The target was a PaaI family thioesterase from a Chloroflexota bacterium.

Target sequence: MDRQDGEDGMNLQKRMHDSPYHRWLGVELVRADSGDVEVRMPFREEFLASDDRLNVHGGIISTLADLTTCFAMMSSTGKDAPNMNLQVDYLRMVGPDTDLIAHGKAVKTGRTVGVADVEIRTTEGRLVAVGRSTLVNSAPQRQTLTGKG

Starting minibinder sequence: SAEFDALVRRFQRKFGIKGPEPKRAVRYLVRNFLREAGGVPIPDVLPELEAYLRRQIERYADFFADN

Predicted structure:
Amino acid sequence: MDRQDGEDGMNLQKRMHDSPYHRWLGVELVRADSGDVEVRMPFREEFLASDDRLNVHGGIISTLADLTTCFAMMSSTGKDAPNMNLQVDYLRMVGPDTDLIAHGKAVKTGRTVGVADVEIRTTEGRLVAVGRSTLVNSAPQRQTLTGKG
Amino acid sequence: SAEFDALVRRFQRKFGIKGPEPKRAVRYLVRNFLREAGGVPIPDVLPELEAYLRRQIERYADFFADN
């Protein structure tokens, strides 16, 4: 069996980079292994809450949590897994010039729904946010629409 | 620059800033202030820069204290 292009497996590096939104954020998939992923988001000045504030916008923290939980689930199933919800606790302010590391973990990989956790830390290891998402594992997959399955 | 780096370290010491995250924030604040000052020589703006840093450190006191 050829496990190259065209199989039902998923290239997570390509999925990370084939999004104009991910490219704008500057996110990098550091590793992915069977429901365990690490994503890095280098700081951008555009992430600050306003011109006169030092804190990174909570929405930026949330978007990192959202994509990381999704990638954690996809790394477990090899299939698209859109987020149904997201809960984020913002535990610590993030200042400027500070890169973030998100660690995502698939906690439950059900046929219909999955659950993934995320922890977001600074490069110094300080925990700045935690999150959880429910993902839809039964969603239609783009690959099935090509007649190849 | 060497002058910029020395200025940043001077204020980090003056305000007792120790952790890497608060230190990066002081560096950012100094850079931002000097950018807005539009090239005015550093000695001419030192009192204003110090006042600016003091206000920001007070505004974010928990962040700067959590080293």

All structures and binding effects described here were computed, and would need confirming by experiment.

The first mutant combined Glu21Asp, Tyr60Met, Phe63Asn and Phe64His in the binder. Glu21 had hydrogen-bonded to the target's Thr122, while the three aromatics on helix 3 had covered target Leu54, Met93 and Gly95 between them. With these replacements, predicted binding appeared greatly diminished, and the starting design remained the baseline. No reliable bound arrangement emerged. Stripping several hydrophobic rings from one face was a plausible cause, though no single replacement could be blamed.

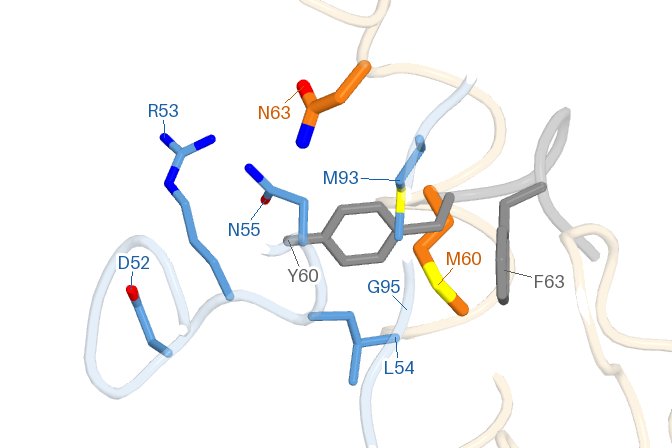
Tyr60Met and Phe63Asn laid onto the earlier design's pose near target Leu54, Met93 and Gly95, with old side chains gray, new ones orange and target residues blue. In every panel, a dashed line is a polar contact in that particular model; the text follows the consensus of the predictions, so the two can differ.

Next came Glu21Met, Arg24Asn, Arg59Lys and Phe63Leu. Besides the contacts of Glu21 and Phe63, these involved Arg24, which had reached target Asp97, Thr98 and Glu124, and Arg59, which had hydrogen-bonded to the backbone of target Asp52. Against the baseline, the set was predicted to make a far poorer binder. The complex could not be modelled with confidence, and the loss might have come from either helix.

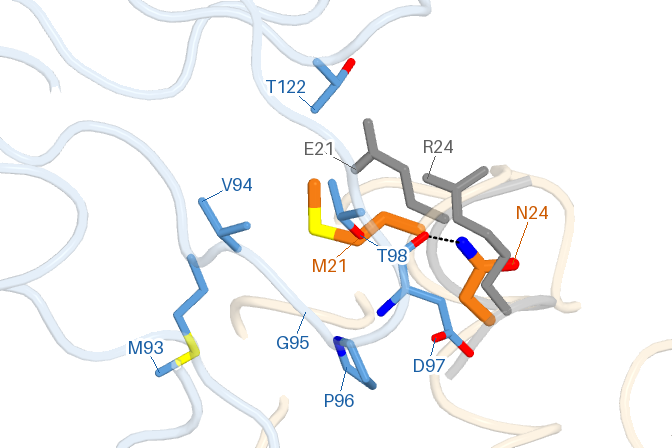
Glu21Met and Arg24Asn, with target Asp97, Thr98 and Thr122.

The third mutant carried Phe11Tyr, Asn32Arg, Gln56Leu and Tyr60Asn. Of the old residues only Tyr60 had engaged the target steadily, lying against its Leu54 and Met93 and hydrogen-bonding to the Leu54 backbone. If tested, this mutant was expected to come out ahead, and it became the baseline. Asn60 now hydrogen-bonded to the backbone of both target Asp52 and Leu54, Leu56 rested on target Asp52, and Arg32 reached the backbone of target Asp51. Tyr11 stayed out of contact. The gain probably came from a fuller grip on this target loop, although the credit could not yet be divided.

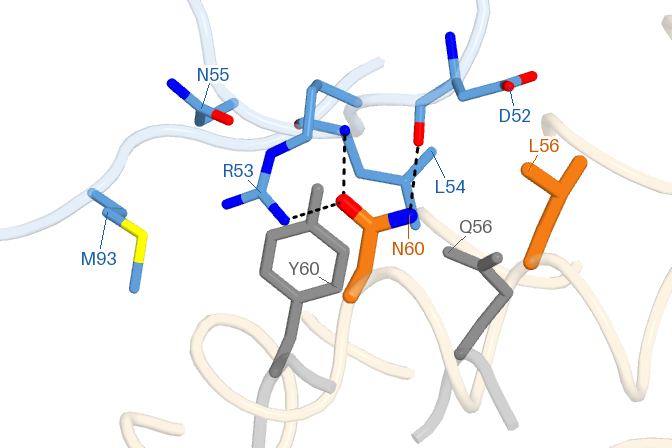
Tyr60Asn and Gln56Leu, with target Asp52, Arg53, Leu54 and Met93.

Ala25Gly removed a methyl group on helix 2 that had sat against the target's Pro96. The mutant was computed to bind about as strongly as the baseline and was not kept. Gly25 only grazed target Leu54 and Pro96, suggesting that the methyl had contributed little.

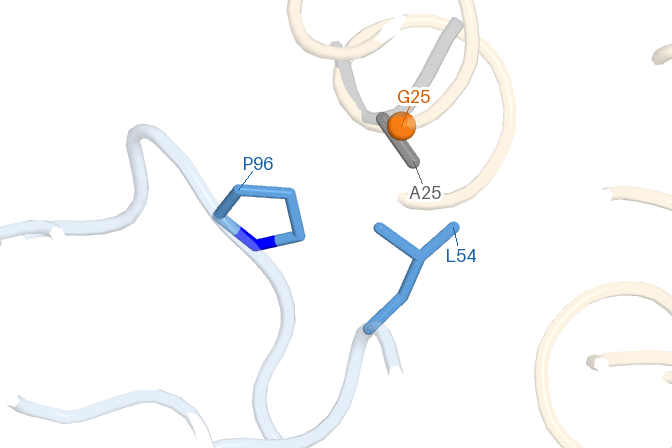
Ala25Gly, with target Leu54 and Pro96.

Arg24Lys, Tyr28Phe, Arg31Ser and Asp66Glu were tried together. Arg24 and Arg31 had formed salt bridges with target Glu124 and Asp97, respectively. Tyr28 had hydrogen-bonded to target Glu45 while lying against Leu48, Pro96 and Asp97, and Asp66 had touched target Arg92 and Met93.

In the presence of these replacements, modelled binding appeared essentially unaffected, and the baseline stood. Both salt bridges and the tyrosine's hydrogen bond were gone, but Lys24 still bonded to target Asp97 and Thr98, Phe28 nestled among target Phe43, Leu48, Leu54 and Pro96, and Glu66 added a bond to the target's Met93 backbone. Either the lost polar links mattered little or the new contacts made up for them.

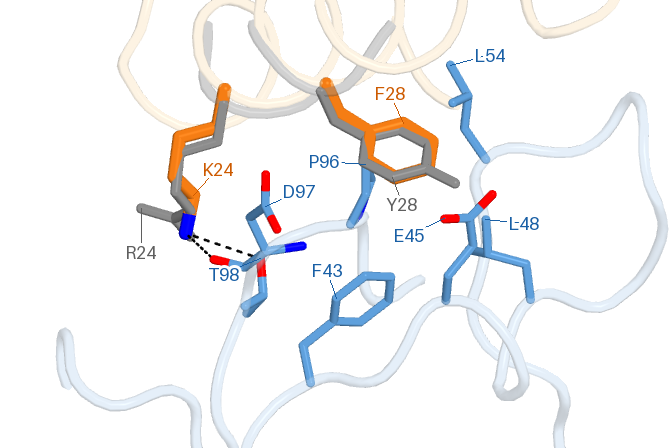
Tyr28Phe and Arg24Lys, with target Phe43, Glu45, Leu48, Pro96, Asp97 and Thr98.

Tyr28Phe appeared again with Arg24Ala, Pro47Ala and Asn67Gln. Unlike the well-connected Arg24 and Tyr28, the binder's Pro47 had made no lasting contact, and Asn67 had only brushed target Arg92 and Arg126. The prediction left binding roughly unchanged against the baseline, which was retained. Phe28 filled the same patch and Gln67 hydrogen-bonded to target Arg92, while Ala24 gave up nearly everything the arginine had done. Arg24 therefore seemed less important than its many contacts implied, as did the hydroxyl of Tyr28.

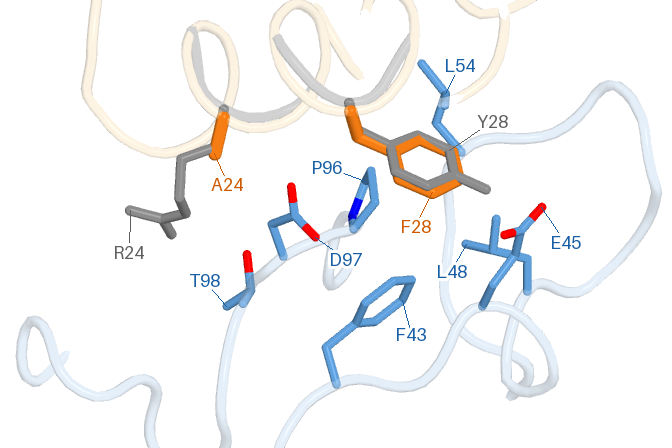
Tyr28Phe and Arg24Ala, with target Phe43, Leu48, Pro96, Asp97 and Thr98.

Another mutant combined Leu29Phe, Arg31Gln, Arg55Phe and Leu56Ala. Leu29 had leaned on target Leu54, Arg31 had paired with target Asp97, and Leu56 had covered target Asp52, while Arg55 had no steady partner. In a test, it would be expected to fall far behind the baseline. No dependable complex was obtained. Since serine had been tolerated at 31, likelier causes were crowding by Phe29, the lost bulk at 56 or an effect of Phe55 on the fold.

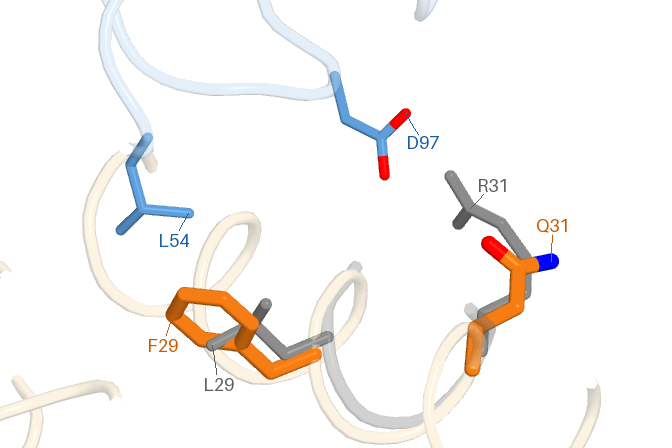
Leu29Phe and Arg31Gln, with target Leu54 and Asp97.

Ala25Ser added a hydroxyl to the small side chain facing the target's Pro96. This mutant was predicted to bind less strongly than the baseline. Ser25 still touched that proline, but the binder's Glu21 lost its salt bridge to target Arg126, and Asp66 let go of target Arg92 and Met93. Given that glycine had been tolerated, the likely trouble was a polar group pressed against a nonpolar ring with no partner to replace its water.

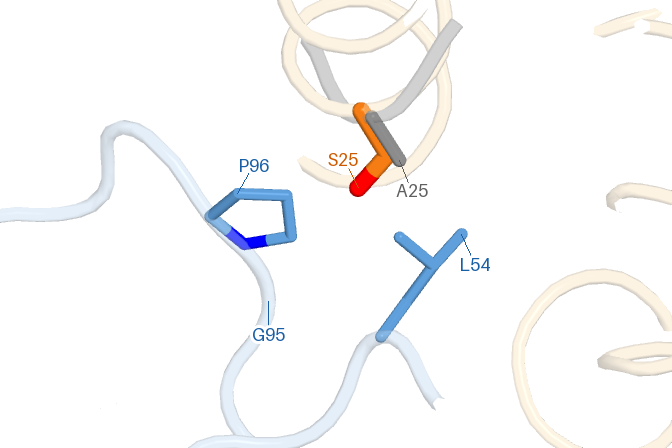
Ala25Ser, with target Leu54, Gly95 and Pro96.

Asn60Tyr restored the starting residue where asparagine had bonded to the backbone of target Asp52 and Leu54. With tyrosine back, computed binding appeared diminished, so Asn60 stayed. The ring regained target Met93 and kept the Leu54 bond, but lost the bond to Asp52, and the binder's Leu56 and Arg59 no longer rested on that aspartate. This single reversion showed that Asn60 was contributing, probably because a compact amide could satisfy the loop's exposed backbone and let helix 3 settle against it.

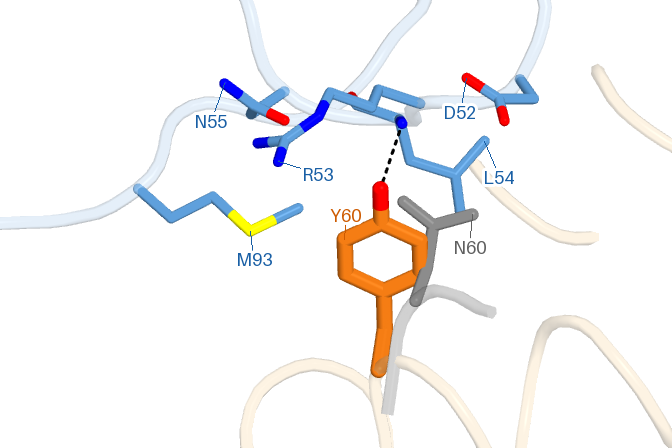
Asn60Tyr, with target Asp52, Arg53, Leu54 and Met93.

Arg32Lys kept the positive charge at a helix 2 position that had hydrogen-bonded to the backbone of target Asp51. The replacement was predicted to leave the binder about as good as the baseline, and was not adopted. Lys32 made only glancing contact with target Glu45 and Asp51. The hydrogen bond thus seemed dispensable, perhaps because a long cation near these acidic residues was enough.

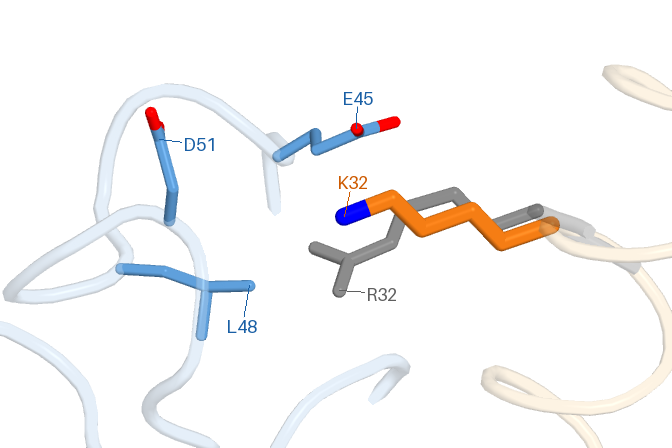
Arg32Lys, with target Glu45, Leu48 and Asp51.

Tyr28Gln put a flexible amide in place of the ring that had lain across target Glu45, Leu48, Pro96 and Asp97. If tested, it was expected to trail the baseline by a wide margin. This replacement alone left the binder without a credible docked position. Glutamine could still offer hydrogen bonds, whereas the tolerated phenylalanine could not, so the broad hydrophobic ring was most likely what the site needed.

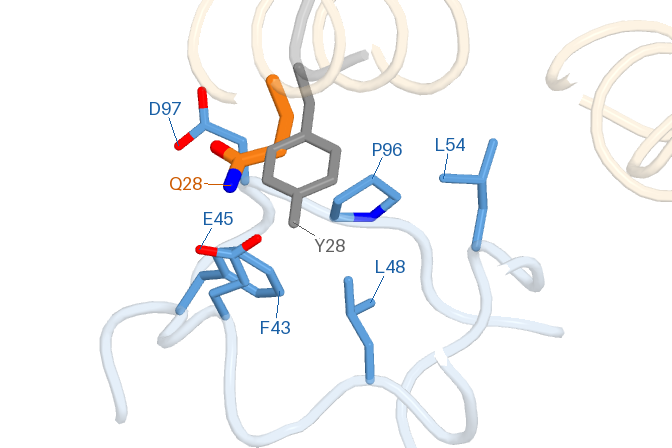
Tyr28Gln, with target Phe43, Glu45, Leu48, Leu54 and Pro96.

Ala25Val, Tyr28Asn, Arg59Gln and Phe63Asn altered both interface helices. Ala25 and Tyr28 had shared target Pro96, Arg59 had contacted target Asp52 and Arg53, and Phe63 had covered target Leu54, Met93 and Gly95. The mutant was computed to bind far less strongly than the baseline. Its placement on the target was too uncertain to interpret. Losing the ring at 28 might have sufficed, as with glutamine, so little could be learned about the other replacements.

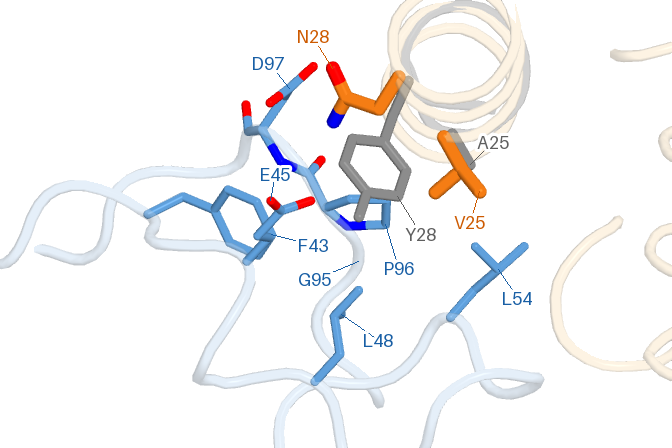
Tyr28Asn and Ala25Val laid onto the earlier design's pose, with target Phe43, Glu45, Leu48 and Pro96.

Asp62Gly removed a helix 3 side chain that had formed a salt bridge with target Arg53 and touched target Met93. In its presence, predicted binding appeared weaker than the baseline's. Gly62 scarcely reached the target, and the binder's Arg59, Phe63 and Asp66 each lost a contact. The missing charge pair could explain this, as could a loosening of the helix by glycine.

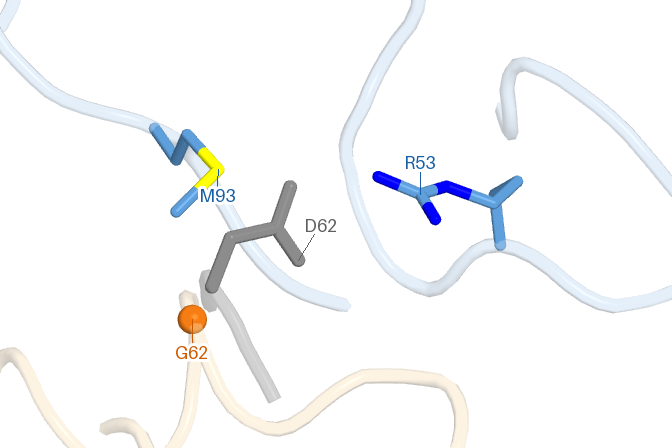
Asp62Gly, with target Arg53 and Met93.

Arg24Thr, Ala25Trp, Tyr28His and Phe63Leu followed. The first three positions had lined the target's Pro96 and Asp97, while Phe63 had lain on target Leu54, Met93 and Gly95. Against the baseline, the combination was predicted to give a much poorer binder. Thr24 made little contact, but Trp25 lay on target Gly95 and Pro96, and Leu63 kept the phenylalanine's partners. His28 hydrogen-bonded to target Glu45 and Asp97 while losing Leu48. The contacts did not fully explain so large a drop, though a more polar ring at 28 and excess bulk at 25 were reasonable suspects.

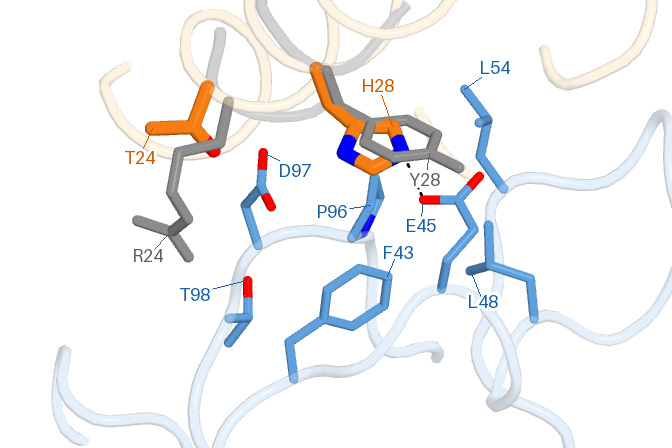
Tyr28His and Arg24Thr, with target Phe43, Glu45, Leu48, Pro96 and Asp97.

Glu21Val, Leu29Phe, Asn60Gln and Phe63Tyr were combined next. Glu21 had paired with target Arg126, and the other three had all touched target Leu54. Put to a test, this mutant was expected to finish well behind the baseline. No convincing bound structure was found. Enlarging three side chains around the same leucine may have overcrowded it, but none was tried alone.

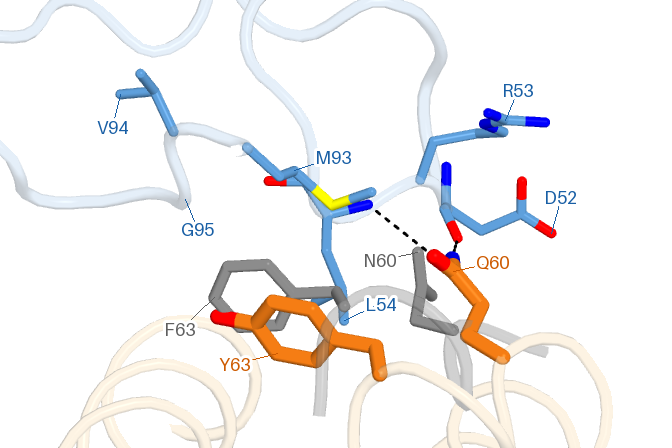
Phe63Tyr and Asn60Gln, with target Asp52, Leu54, Met93 and Gly95.

Arg32Asn returned the starting residue to the position that had reached the backbone of target Asp51. The mutant was modelled as binding less strongly than the baseline, so Arg32 was kept. Asn32 merely skimmed target Glu45. Because lysine had held level without a steady hydrogen bond, the result pointed to positive charge or reach as the useful property beside this acidic patch.

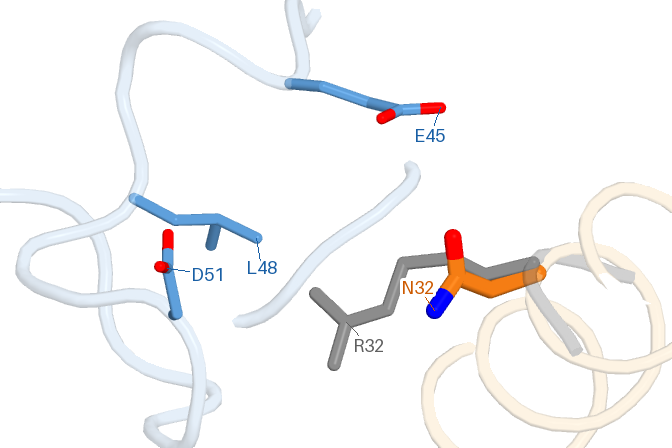
Arg32Asn, with target Glu45, Leu48 and Asp51.

Another mutant carried Arg31Lys, Arg32Lys, Phe63His and Asp66Glu. The arginines had engaged target Asp97 and Asp51, Phe63 had covered target Leu54, Met93 and Gly95, and Asp66 had touched target Arg92 and Met93. With these replacements, computed binding appeared sharply reduced. Lys31 kept its salt bridge, Lys32 made light contact and Glu66 paired with target Arg92, but His63 had only a tenuous hold on the nonpolar patch. Since Lys32, Glu66 and even serine at 31 had been tolerated before, the polar ring at 63 was the likeliest cause.

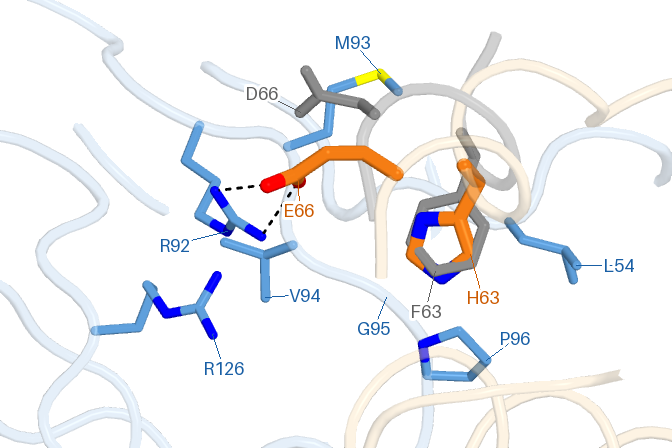
Phe63His and Asp66Glu, with target Leu54, Arg92, Met93 and Gly95.

Pro22His replaced a proline early in helix 2 that had no steady contact with the target. Against the baseline, it was predicted to make a better binder, and it was carried forward. His22 did not engage the target either, and the binder's Asp66 lost a backbone hydrogen bond to target Arg92. The contacts did not explain the gain, which may have come from a change in how the helix began.

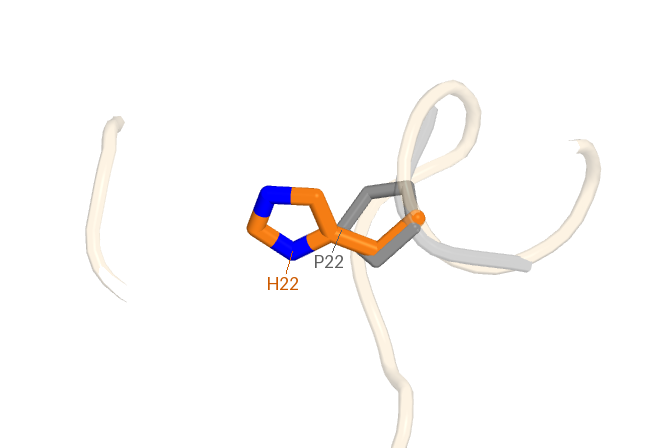
Pro22His, with no target residue close enough to be drawn.

That mutant was the best design overall, predicted to bind far better than the start and with a confidently modelled interface. It carried Phe11Tyr, Pro22His, Asn32Arg, Gln56Leu and Tyr60Asn.

Final binder sequence: SAEFDALVRRYQRKFGIKGPEHKRAVRYLVRRFLREAGGVPIPDVLPELEAYLRRLIERNADFFADN

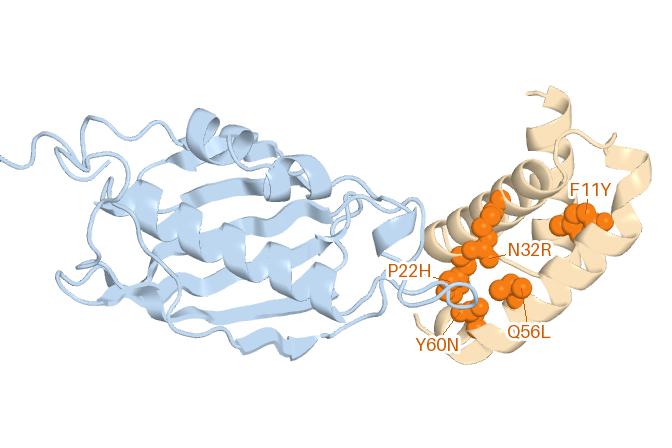
The whole final complex, with the target pale blue, the binder pale orange and the side chains that differ from the start shown as orange spheres.

For this target, the predictions favored a hydrophobic center edged by a few polar contacts. Binder position 28 needed an aromatic ring, tyrosine or phenylalanine, over target Leu48 and Pro96. Phenylalanine at 63 suited target Leu54, Met93 and Gly95, although that evidence came only from combined replacements. At the edge, the models preferred asparagine at 60 for the backbone of target Asp52 and Leu54, arginine or lysine at 32 near target Glu45 and Asp51, and aspartate at 62 opposite target Arg53. Position 25 did best with alanine or glycine, and histidine outperformed proline at 22, while positions 24, 31 and 66 seemed more forgiving. The predictions argued against polar side chains at 25 and 28, glycine at 62 and, less certainly, a polar residue at 63 or added bulk around the target's Leu54.